The target was a P-II family nitrogen regulator from a Mollicutes bacterium.

Target sequence: MNNSKEYDLIVVIVKNGISEKVVKVAREVGASGSTVIKGRGSSVHETAKILGMPIEPEKEIILMVVEKKDADNVLKEIVDKAELNKSGVGIGFVLDVEKVVGMNCDKYED

Starting antibody Fv, with each chain numbered sequentially: VH: QVQLQESGPGLVEPSGTLSLTCAVSGGSISPGYWWTWVRQTPGTGLEWIGEILHSGLTNYNPSLKSRVTISVDKSKNQFSLKLSSVIAADTAAYYCARRNAITDAIGYWGQGTLVTVSS VL: DIQMTQSPSSLSASVGDRVSITCRASQNIYDDVNWYQQKPGKAPKLLINAASNLQSGVPSRVSGSGSGTDFTLTISSLQSEDFATYYCQQYYSYPLTFGQGTKVEIK

A model of the two together, with the target as the first chain:
């Protein structure tokens, strides 16, 4: 498979209600060939408690695996359209993906 | 069916600014696509200049980045190219095109317009 | 920048011939290659996406193959409308780059 192709993982943590906008924006820039995973509710809440962190209920976590060439485009658009630079909205960061398996090709049409 | 058409002056003086507009018809400047400029010379072949997203996000060829500006006007359904400080080597056929952001296919191209930098 | 080098620069062929055009990338680009056909006075026409995916409306005699650094466009039985210049183009990384072209001429 294409497990040596270079990918980045984009992690976005936002307040509740923003994740659908983040996913929509990411797809508009070309992230639809990657898996978007979001989490919210008790698992995020319990993780914060376990780590001894202040509890901020109703957070959502979006994980997006994108081709490395697309990562900056996706992050920039999310920051702009989801207003991540405004206080209290959320954070985003990018990690290199060392190895990936199971990535599928998208449909081939213009 | 989406169609693209370039327009603008065919002759530009050296050190001037090349300015082209691409009119989009049969569809709209919409999410999911990069609105793209490519040029072609007999000597250097096809060269990707840059692209713009419906939102205004741009990517430019580093070789031209200091001189190039691409912009979009959704109300007119147009996107444009400006290349400043032109030289004879900028003489080329200029194409606008649409690149699918998911597949990376450049499936729709304008007919092209020749721009000559007179010396 | 990723350089795309095509071979040959030109070729002469007859209707019915099988022709192959190669494209070599300066580094591994997996299958991130498009192929285009261009006739004089016309814009490029996309034939193949992702090294091997034939575009709608392109005759089945046209095919693409390869991965990594070496890619091939093949026309199995050349027709009169296939006399044109062919370009490969990589999209693995910015800037997007094209091969220098291969002109297919009538013999």
């Amino acid at each position: 498979m294409n497990n040596s192709k270079e990918y980045d993982l984009i992690v976005v943590i936002v307040k509740n209600g923003i994740s659908e906008k983040v996913v929509k924006v990411a797809r508009e820039v070309g992230a639809s060939g990657s898996t978007v995973i979001k989490g919210r509710g008790s698992s995020v809440h319990e993780t914060a408690k376990i780590l001894g962190m202040p509890i901020e209920p109703e957070k959502e976590i979006i994980l997006m695996v994108v081709e490395k060439k697309d990562a900056d485009n996706v992050l920039k658009e999310i920051v702009d359209k989801a207003e991540l630079n405004k206080s209290g909205v959320g954070i985003g960061f990018v990690l290199d993906v060392e190895k990936v398996v199971g990535m599928n090709c998208d449909k081939y049409e213009d | 069916q989406v169609q693209l058409q370039e327009s603008g002056p065919g002759l530009v003086e050296p050190s001037g600014t090349l300015s082209l507009t691409c009119a989009v018809s049969g569809g709209s400047i919409s999410p999911g696509y990069w609105w793209t400029w490519v040029r072609q010379t007999p000597g250097t072949g096809l060269e990707w200049i840059g692209e713009i997203l419906h939102s205004g996000l741009t990517n430019y060829n580093p070789s031209l980045k200091s001189r190039v500006t691409i912009s979009v006007d959704k109300s007119k359904n147009q996107f444009s190219l400006k290349l400043s400080s032109v030289i004879a080597a900028d003489t080329a056929a200029y194409y606008c095109a649409r690149r699918n952001a998911i597949t990376d296919a450049i499936g729709y191209w304008g007919q092209g317009t020749l721009v000559t930098v007179s010396s | 920048d990723i350089q795309m080098t095509q071979s040959p620069s030109s070729l002469s062929a007859s209707v019915g011939d099988r022709v192959s055009i190669t494209c070599r990338a300066s580094q591994n680009i997996y299958d991130d290659v498009n192929w285009y056909q261009q006739k004089p006075g016309k814009a490029p026409k996309l034939l193949i996406n992702a090294a091997s995916n034939l575009q709608s409306g392109v005759p089945s005699r046209v095919s693409g193959s390869g991965s990594g650094t070496d890619f091939t466009l093949t026309i199995s039985s050349l027709q009169s409308e296939d006399f044109a210049t062919y370009y490969c183009q990589q999209y693995y990384s910015y800037p997007l780059t094209f091969g220098q072209g291969t002109k297919v001429e009538i013999k």

Every structure and binding effect described here came from computation, and none was measured.

We began with H:A105K and L:Y91I, where H: and L: mark the antibody's heavy and light chains and bare numbers belong to the target. The variant was predicted to perform better than the start and became the current lead. In CDR-H3, the alanine had only brushed D110, in the target's tail. The lysine formed a salt bridge with it, while H:R98 lost its own. The isoleucine kept the tyrosine's hydrogen bond to K69, which used the antibody's backbone and needed no ring. Nearby, L:D32 and L:N49 picked up K107. The new lysine was a plausible contributor, but the mutations arrived together and shared the credit.

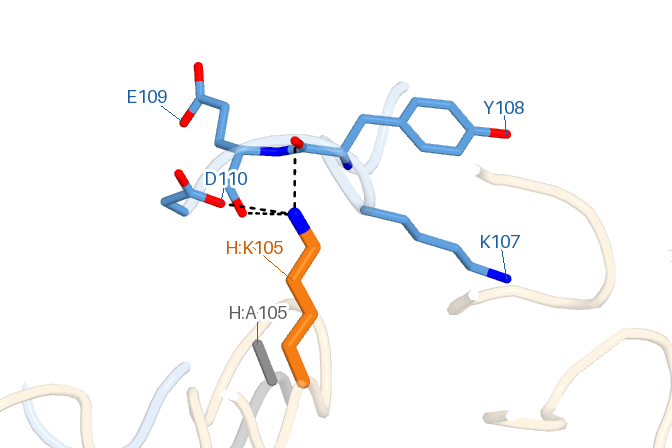
H:A105K beside target residues K107 to D110, with the old side chain gray, the new one orange and the target blue. These views use one predicted model apiece and draw its polar contacts as dashes; the text counts only contacts that most of the models share.

Next came L:D31K with L:Y94E. Modelled with the target, this variant seemed a far weaker binder than the current lead. No reliable binding arrangement emerged. L:D31 had formed salt bridges with K5 and K107, so a lysine there would face its own charge. L:Y94 had rested against K69 and hydrogen-bonded to N73, and glutamate lacked its broad ring. Either change could have been responsible.

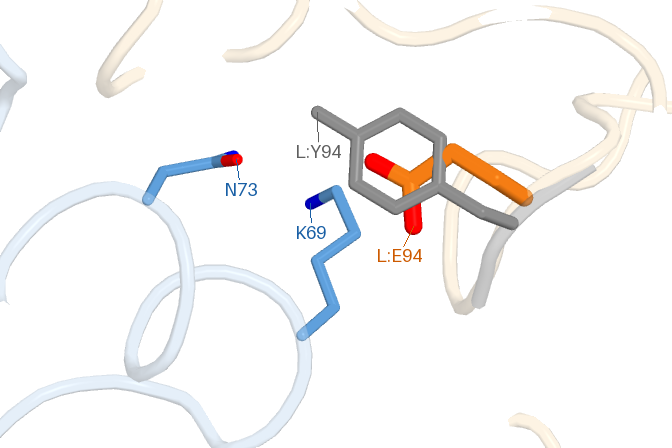
L:Y94E near K69 and N73, with the variant overlaid on the earlier design's pose.

What H:L57F and L:Y30K produced together was much weaker predicted binding. Again, the complex could not be placed with confidence. The CDR-H2 leucine had lain against N73, K76 and E77 on a target helix. The CDR-L1 tyrosine had covered S4 and K5 and hydrogen-bonded to the backbone of S4. A lysine next to K5 might have been repelled, though the bulkier phenylalanine could also have mattered.

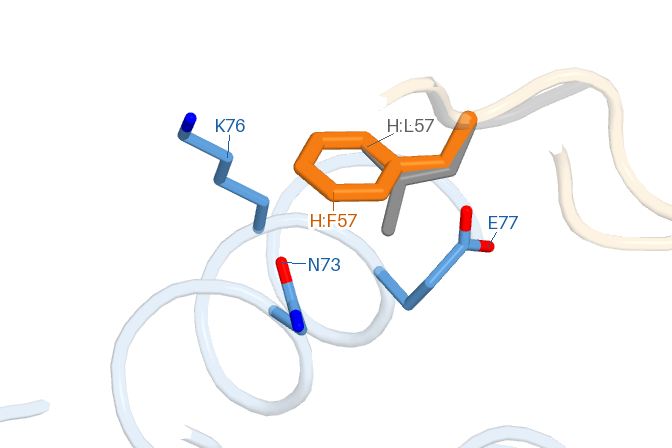
H:L57F near N73, K76 and E77, superimposed on the earlier design's pose.

The following step combined H:P31G and H:D104S. This variant was predicted to outperform the current lead and took its place. The proline had pressed against E28, which glycine only grazed. The aspartate had bridged to K69 but also sat close to the negative E67, and serine gave up both the attraction and the repulsion. Meanwhile, H:R98 and H:N100 gained hydrogen bonds to the tail's backbone, although H:L57 and H:N59 lost helix contacts. Relief of charge repulsion, a freer CDR-H1, or both might explain the gain.

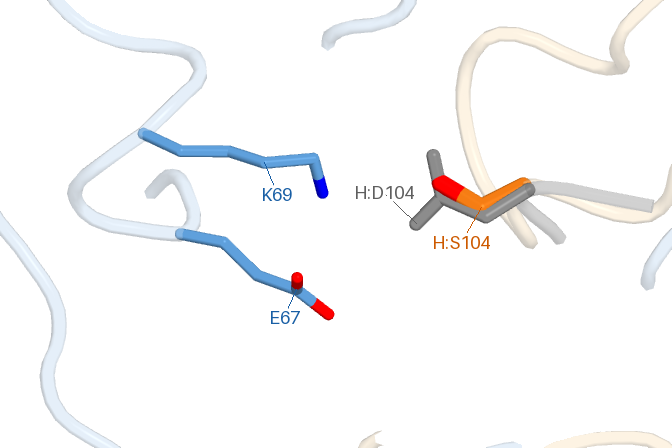
H:D104S with target residues E67 and K69.

The variant carrying H:N59H and H:T103N seemed a far weaker binder in the model. It had no trustworthy pose. H:N59 had been only marginally in touch with N73, while H:T103 had leaned on Y108. Asparagine lacked the threonine's methyl group and branching, but these modest contacts did not explain so large a drop.

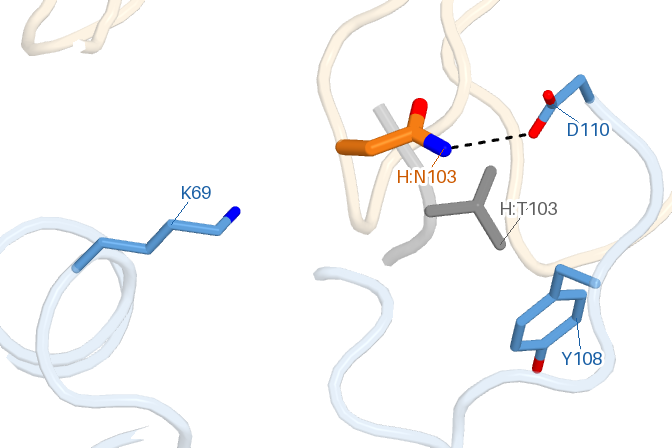
H:T103N with target residues K69, Y108 and D110.

Then came H:G32K and H:Y33E, and the result was much weaker predicted binding. The model found no convincing way to seat the antibody. The glycine had made a backbone-to-backbone hydrogen bond with E28, a close approach that a side chain might disturb. The tyrosine had skimmed E28, E109 and D110, so its replacement would put a negative charge among acidic neighbours.

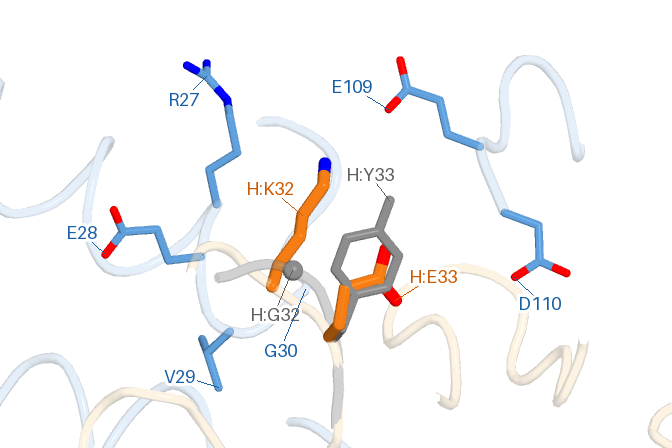
H:G32K and H:Y33E near E28, E109 and D110, laid over the earlier design's pose.

On its own, H:T103G was predicted to perform far worse than the current lead. The threonine's contact with Y108 gave way to a faint touch on K107. The effects also spread: H:G32 lost its bond to E28, and H:R98 and H:K105 lost contacts with D110. New contacts appeared, including a salt bridge from L:D31 to K107, but evidently did not compensate. Threonine may have helped hold CDR-H3 in shape, which would fit the asparagine variant too.

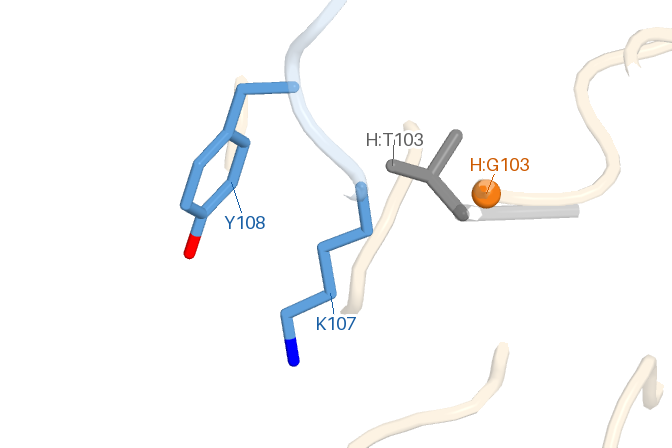
H:T103G with target residues K107 and Y108.

The H:I102K variant, modelled in the complex, seemed a stronger binder and became the current lead. Isoleucine had sat against G30 and S32. Lysine kept the contact with S32 and reached on to E109, lying against it and forming a salt bridge. H:N100 lost its bond to the backbone of E109, and H:K105 some contact with D110. Since this was a single mutation, the credit was its own, probably because a long chain with a positive tip suited the acidic tail.

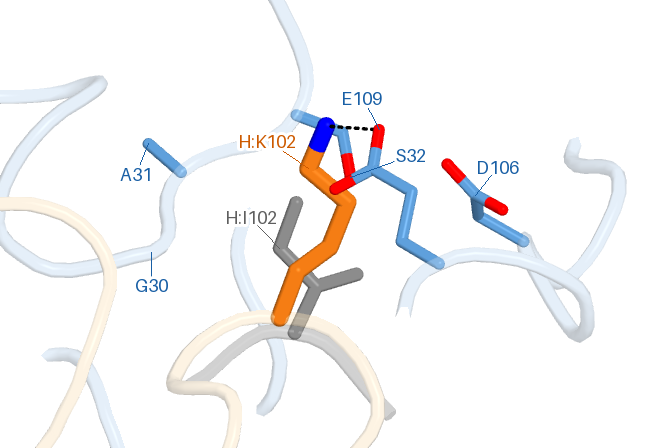
H:I102K with target residues G30, S32 and E109.

Pairing H:A101H with L:I91E gave weaker predicted binding. The histidine pressed against V29 and G30, which alanine had only skirted. The glutamate kept the backbone bond to K69 and added a salt bridge with K107. However, H:G32 lost its hydrogen bond to E28, and H:S104 lost one it had by then formed with K69. The new contacts may have come at the expense of better-placed ones.

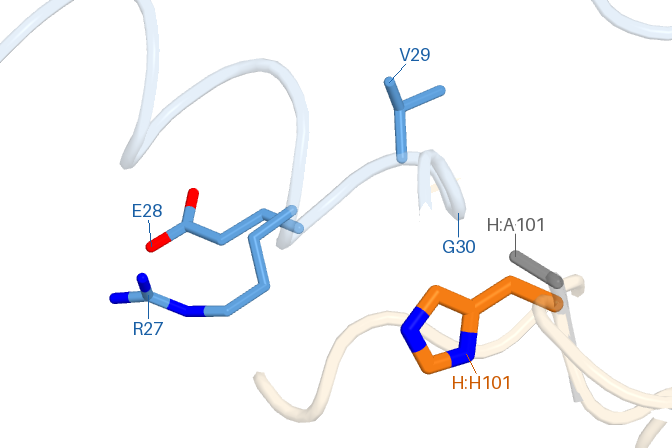
H:A101H beside target residues R27 to G30.

H:L57F returned, this time with L:Y92F, and the variant was expected to perform worse than the current lead. Phenylalanine at H:57 met N73 and K76 just as leucine had. In CDR-L3, removing the tyrosine's hydroxyl turned a hydrogen bond with E6 into simple contact, a likely source of the loss. The complex kept a defined pose, so H:L57F did not always abolish one.

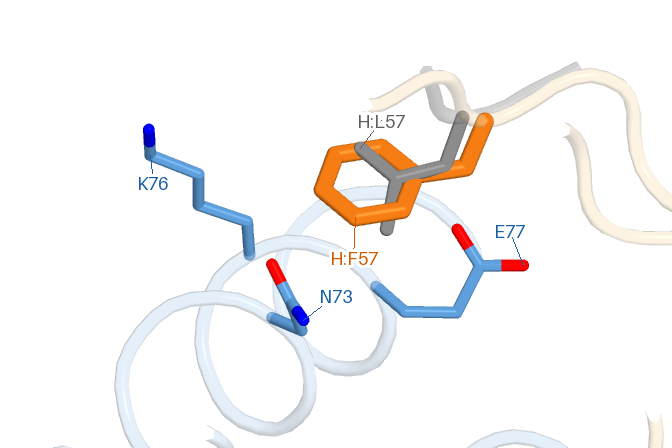
H:L57F with target residues N73, K76 and E77.

With H:R98G and L:Y94V, the modelled antibody seemed a far weaker binder. No dependable complex was found. H:R98 had only grazed D110, although glycine could have loosened the base of CDR-H3. Valine at L:94 could neither match the ring's coverage of K69 nor hydrogen-bond to N73 through its side chain.

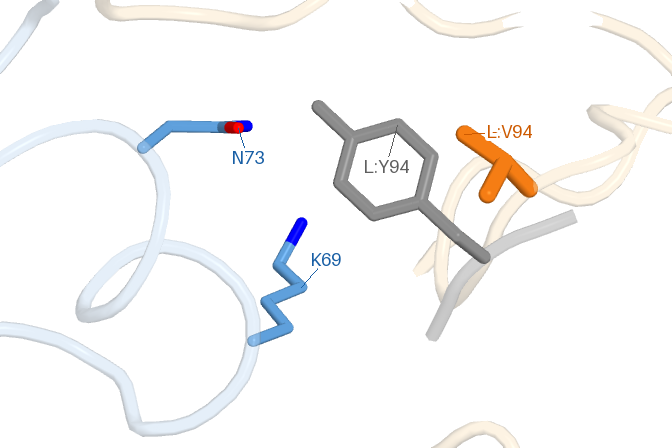
L:Y94V near K69 and N73.

What H:L57W and L:Y30L produced was much weaker predicted binding. The antibody's placement was again uncertain. Tryptophan demanded more room where leucine had met N73 and K76, while leucine at L:30 replaced a ring spread across S4, K5 and E6. Crowding at one site or lost coverage at the other could have been the cause.

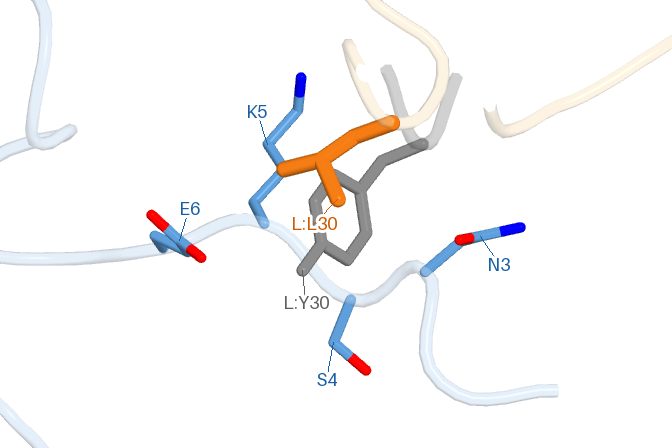
L:Y30L beside target residues N3 to E6.

Tested alone, L:Y94G was predicted to perform far worse than the current lead. Glycine made no lasting contact where tyrosine had engaged K69 and N73. The hydrogen bonds from H:S104 to K69 and from L:Y92 to E6 disappeared as well. This step isolated the tyrosine's importance, suggesting that it steadied its neighbours and that its loss had also hurt the glutamate and valine variants.

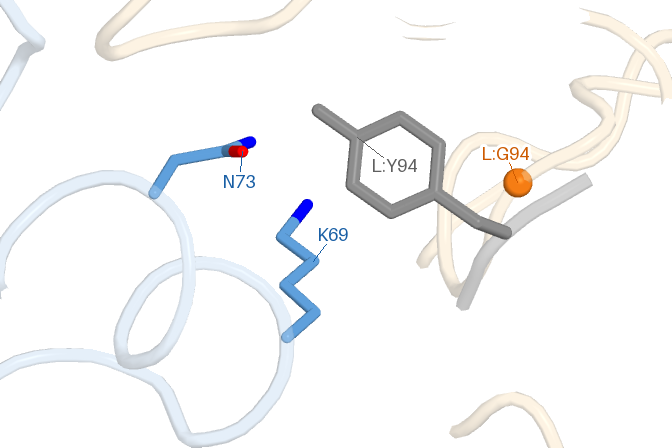
L:Y94G with target residues K69 and N73.

The variant with H:Y108E and L:A50D seemed about the same as a binder in the model, so the current lead stayed. H:Y108 had only brushed D110, and glutamate made no stable contact. L:A50 had not engaged the target, and aspartate just reached K107. L:D31 switched its salt bridge from K5 to K107. These looked like peripheral changes that traded similar interactions.

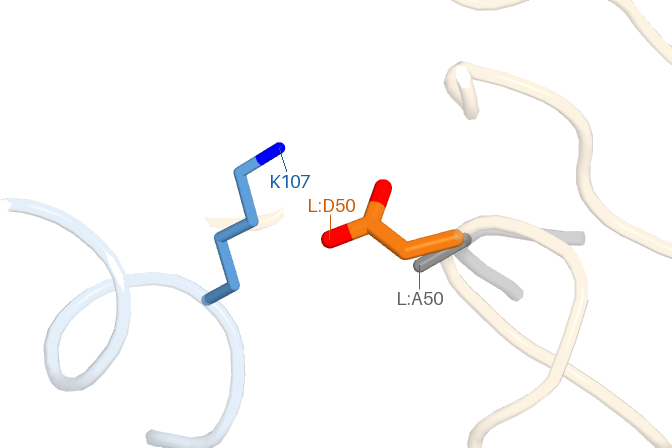
L:A50D with target residue K107.

H:G32P together with L:Y30D led to weaker predicted binding. Proline, which has no backbone amide hydrogen, lost the glycine's bond to E28 and only skimmed that region. The aspartate hydrogen-bonded to S4 and the backbone of K5, but no longer covered E6. H:S104 also let go of K69. New contacts from H:K102, H:T103 and L:D31 apparently fell short of making up the difference.

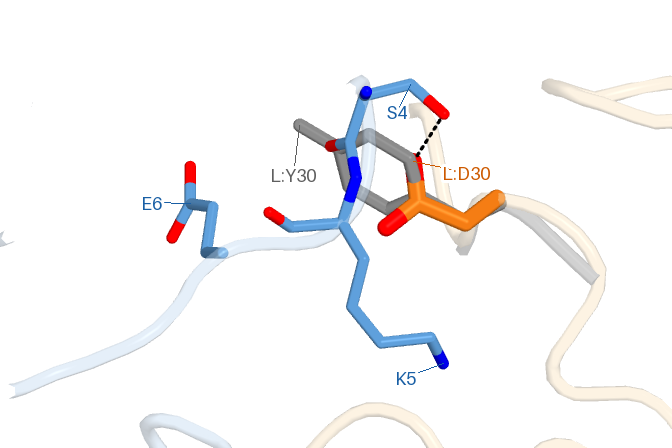
L:Y30D with target residues S4, K5 and E6.

Against the target, the H:G32Y and H:Y33R variant was predicted to do far worse than the current lead. The arginine looked well matched, bridging to E109 and hydrogen-bonding to the backbone of D110, where tyrosine had made little contact. But the new ring at H:32 merely lay against E28, without the backbone bond. Every replacement of this glycine had accompanied a predicted loss, which pointed to a need for it, though none was tested alone.

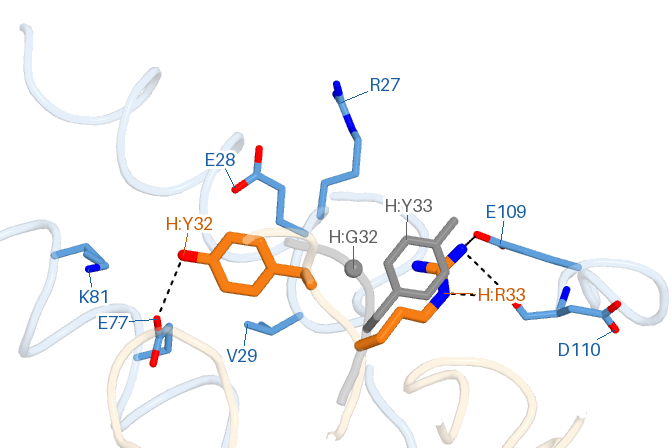
H:G32Y and H:Y33R with target residues including E28, E109 and D110.

The H:G31A and L:A50D variant seemed a weaker binder when modelled. Alanine made fuller contact with E28 than glycine had, and the aspartate, in place of an alanine that made no steady contact, bridged to K5. However, L:D31 lost its own bridge to K5, and H:L53 lost contact with E77. Because L:A50D had appeared in a neutral pair, suspicion fell on H:G31A, without proof.

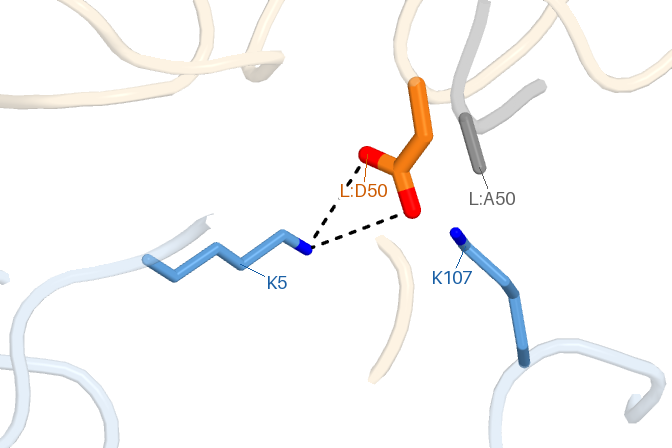
L:A50D with target residues K5 and K107.

The best design overall therefore carried H:P31G, H:I102K, H:D104S, H:A105K and L:Y91I. It was predicted to bind far better than the start, with a confidently modelled interface.

Final sequence: VH: QVQLQESGPGLVEPSGTLSLTCAVSGGSISGGYWWTWVRQTPGTGLEWIGEILHSGLTNYNPSLKSRVTISVDKSKNQFSLKLSSVIAADTAAYYCARRNAKTSKIGYWGQGTLVTVSS VL: DIQMTQSPSSLSASVGDRVSITCRASQNIYDDVNWYQQKPGKAPKLLINAASNLQSGVPSRVSGSGSGTDFTLTISSLQSEDFATYYCQQIYSYPLTFGQGTKVEIK

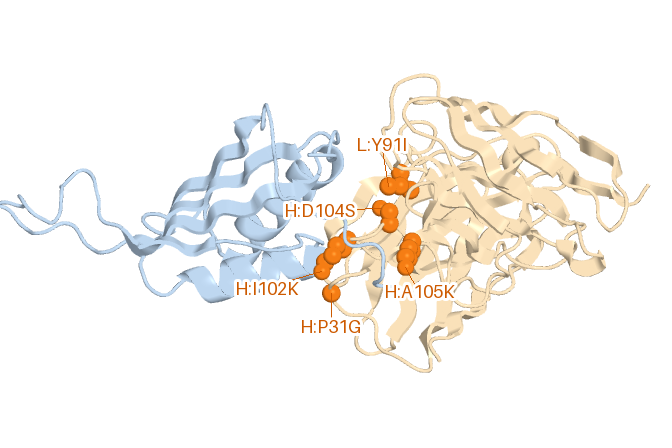
The whole final complex, with the target pale blue, the antibody pale orange and the side chains that differ from the start as orange spheres.

So what did this target want? At its acidic tail, the predictions favored long, positive side chains: H:K102 for E109 and H:K105 for D110, with threonine kept at H:103. Around K69 and N73, they favored the ring and hydroxyl of L:Y94, supported by H:W34 and the backbone of L:I91. A neutral serine at H:104 could bond to K69 without repelling E67. The start of the target chain suited tyrosines at L:30 and L:92, with aspartates at L:31 and L:32 facing K5. Near E28, the predictions favored glycines at H:31 and H:32, the latter making a backbone bond. Along the helix from N73 to E77, the best design kept leucines at H:53 and H:57 and the hydrogen bond from H:S55.

The clearest things to avoid were stripping the side chains from L:Y94 or H:T103. Evidence from paired mutations also argued against replacing H:G32, enlarging H:L57, or placing like charges near K5 or the acidic tail. And an extra salt bridge was no guarantee of stronger predicted binding when established hydrogen bonds were lost along the way.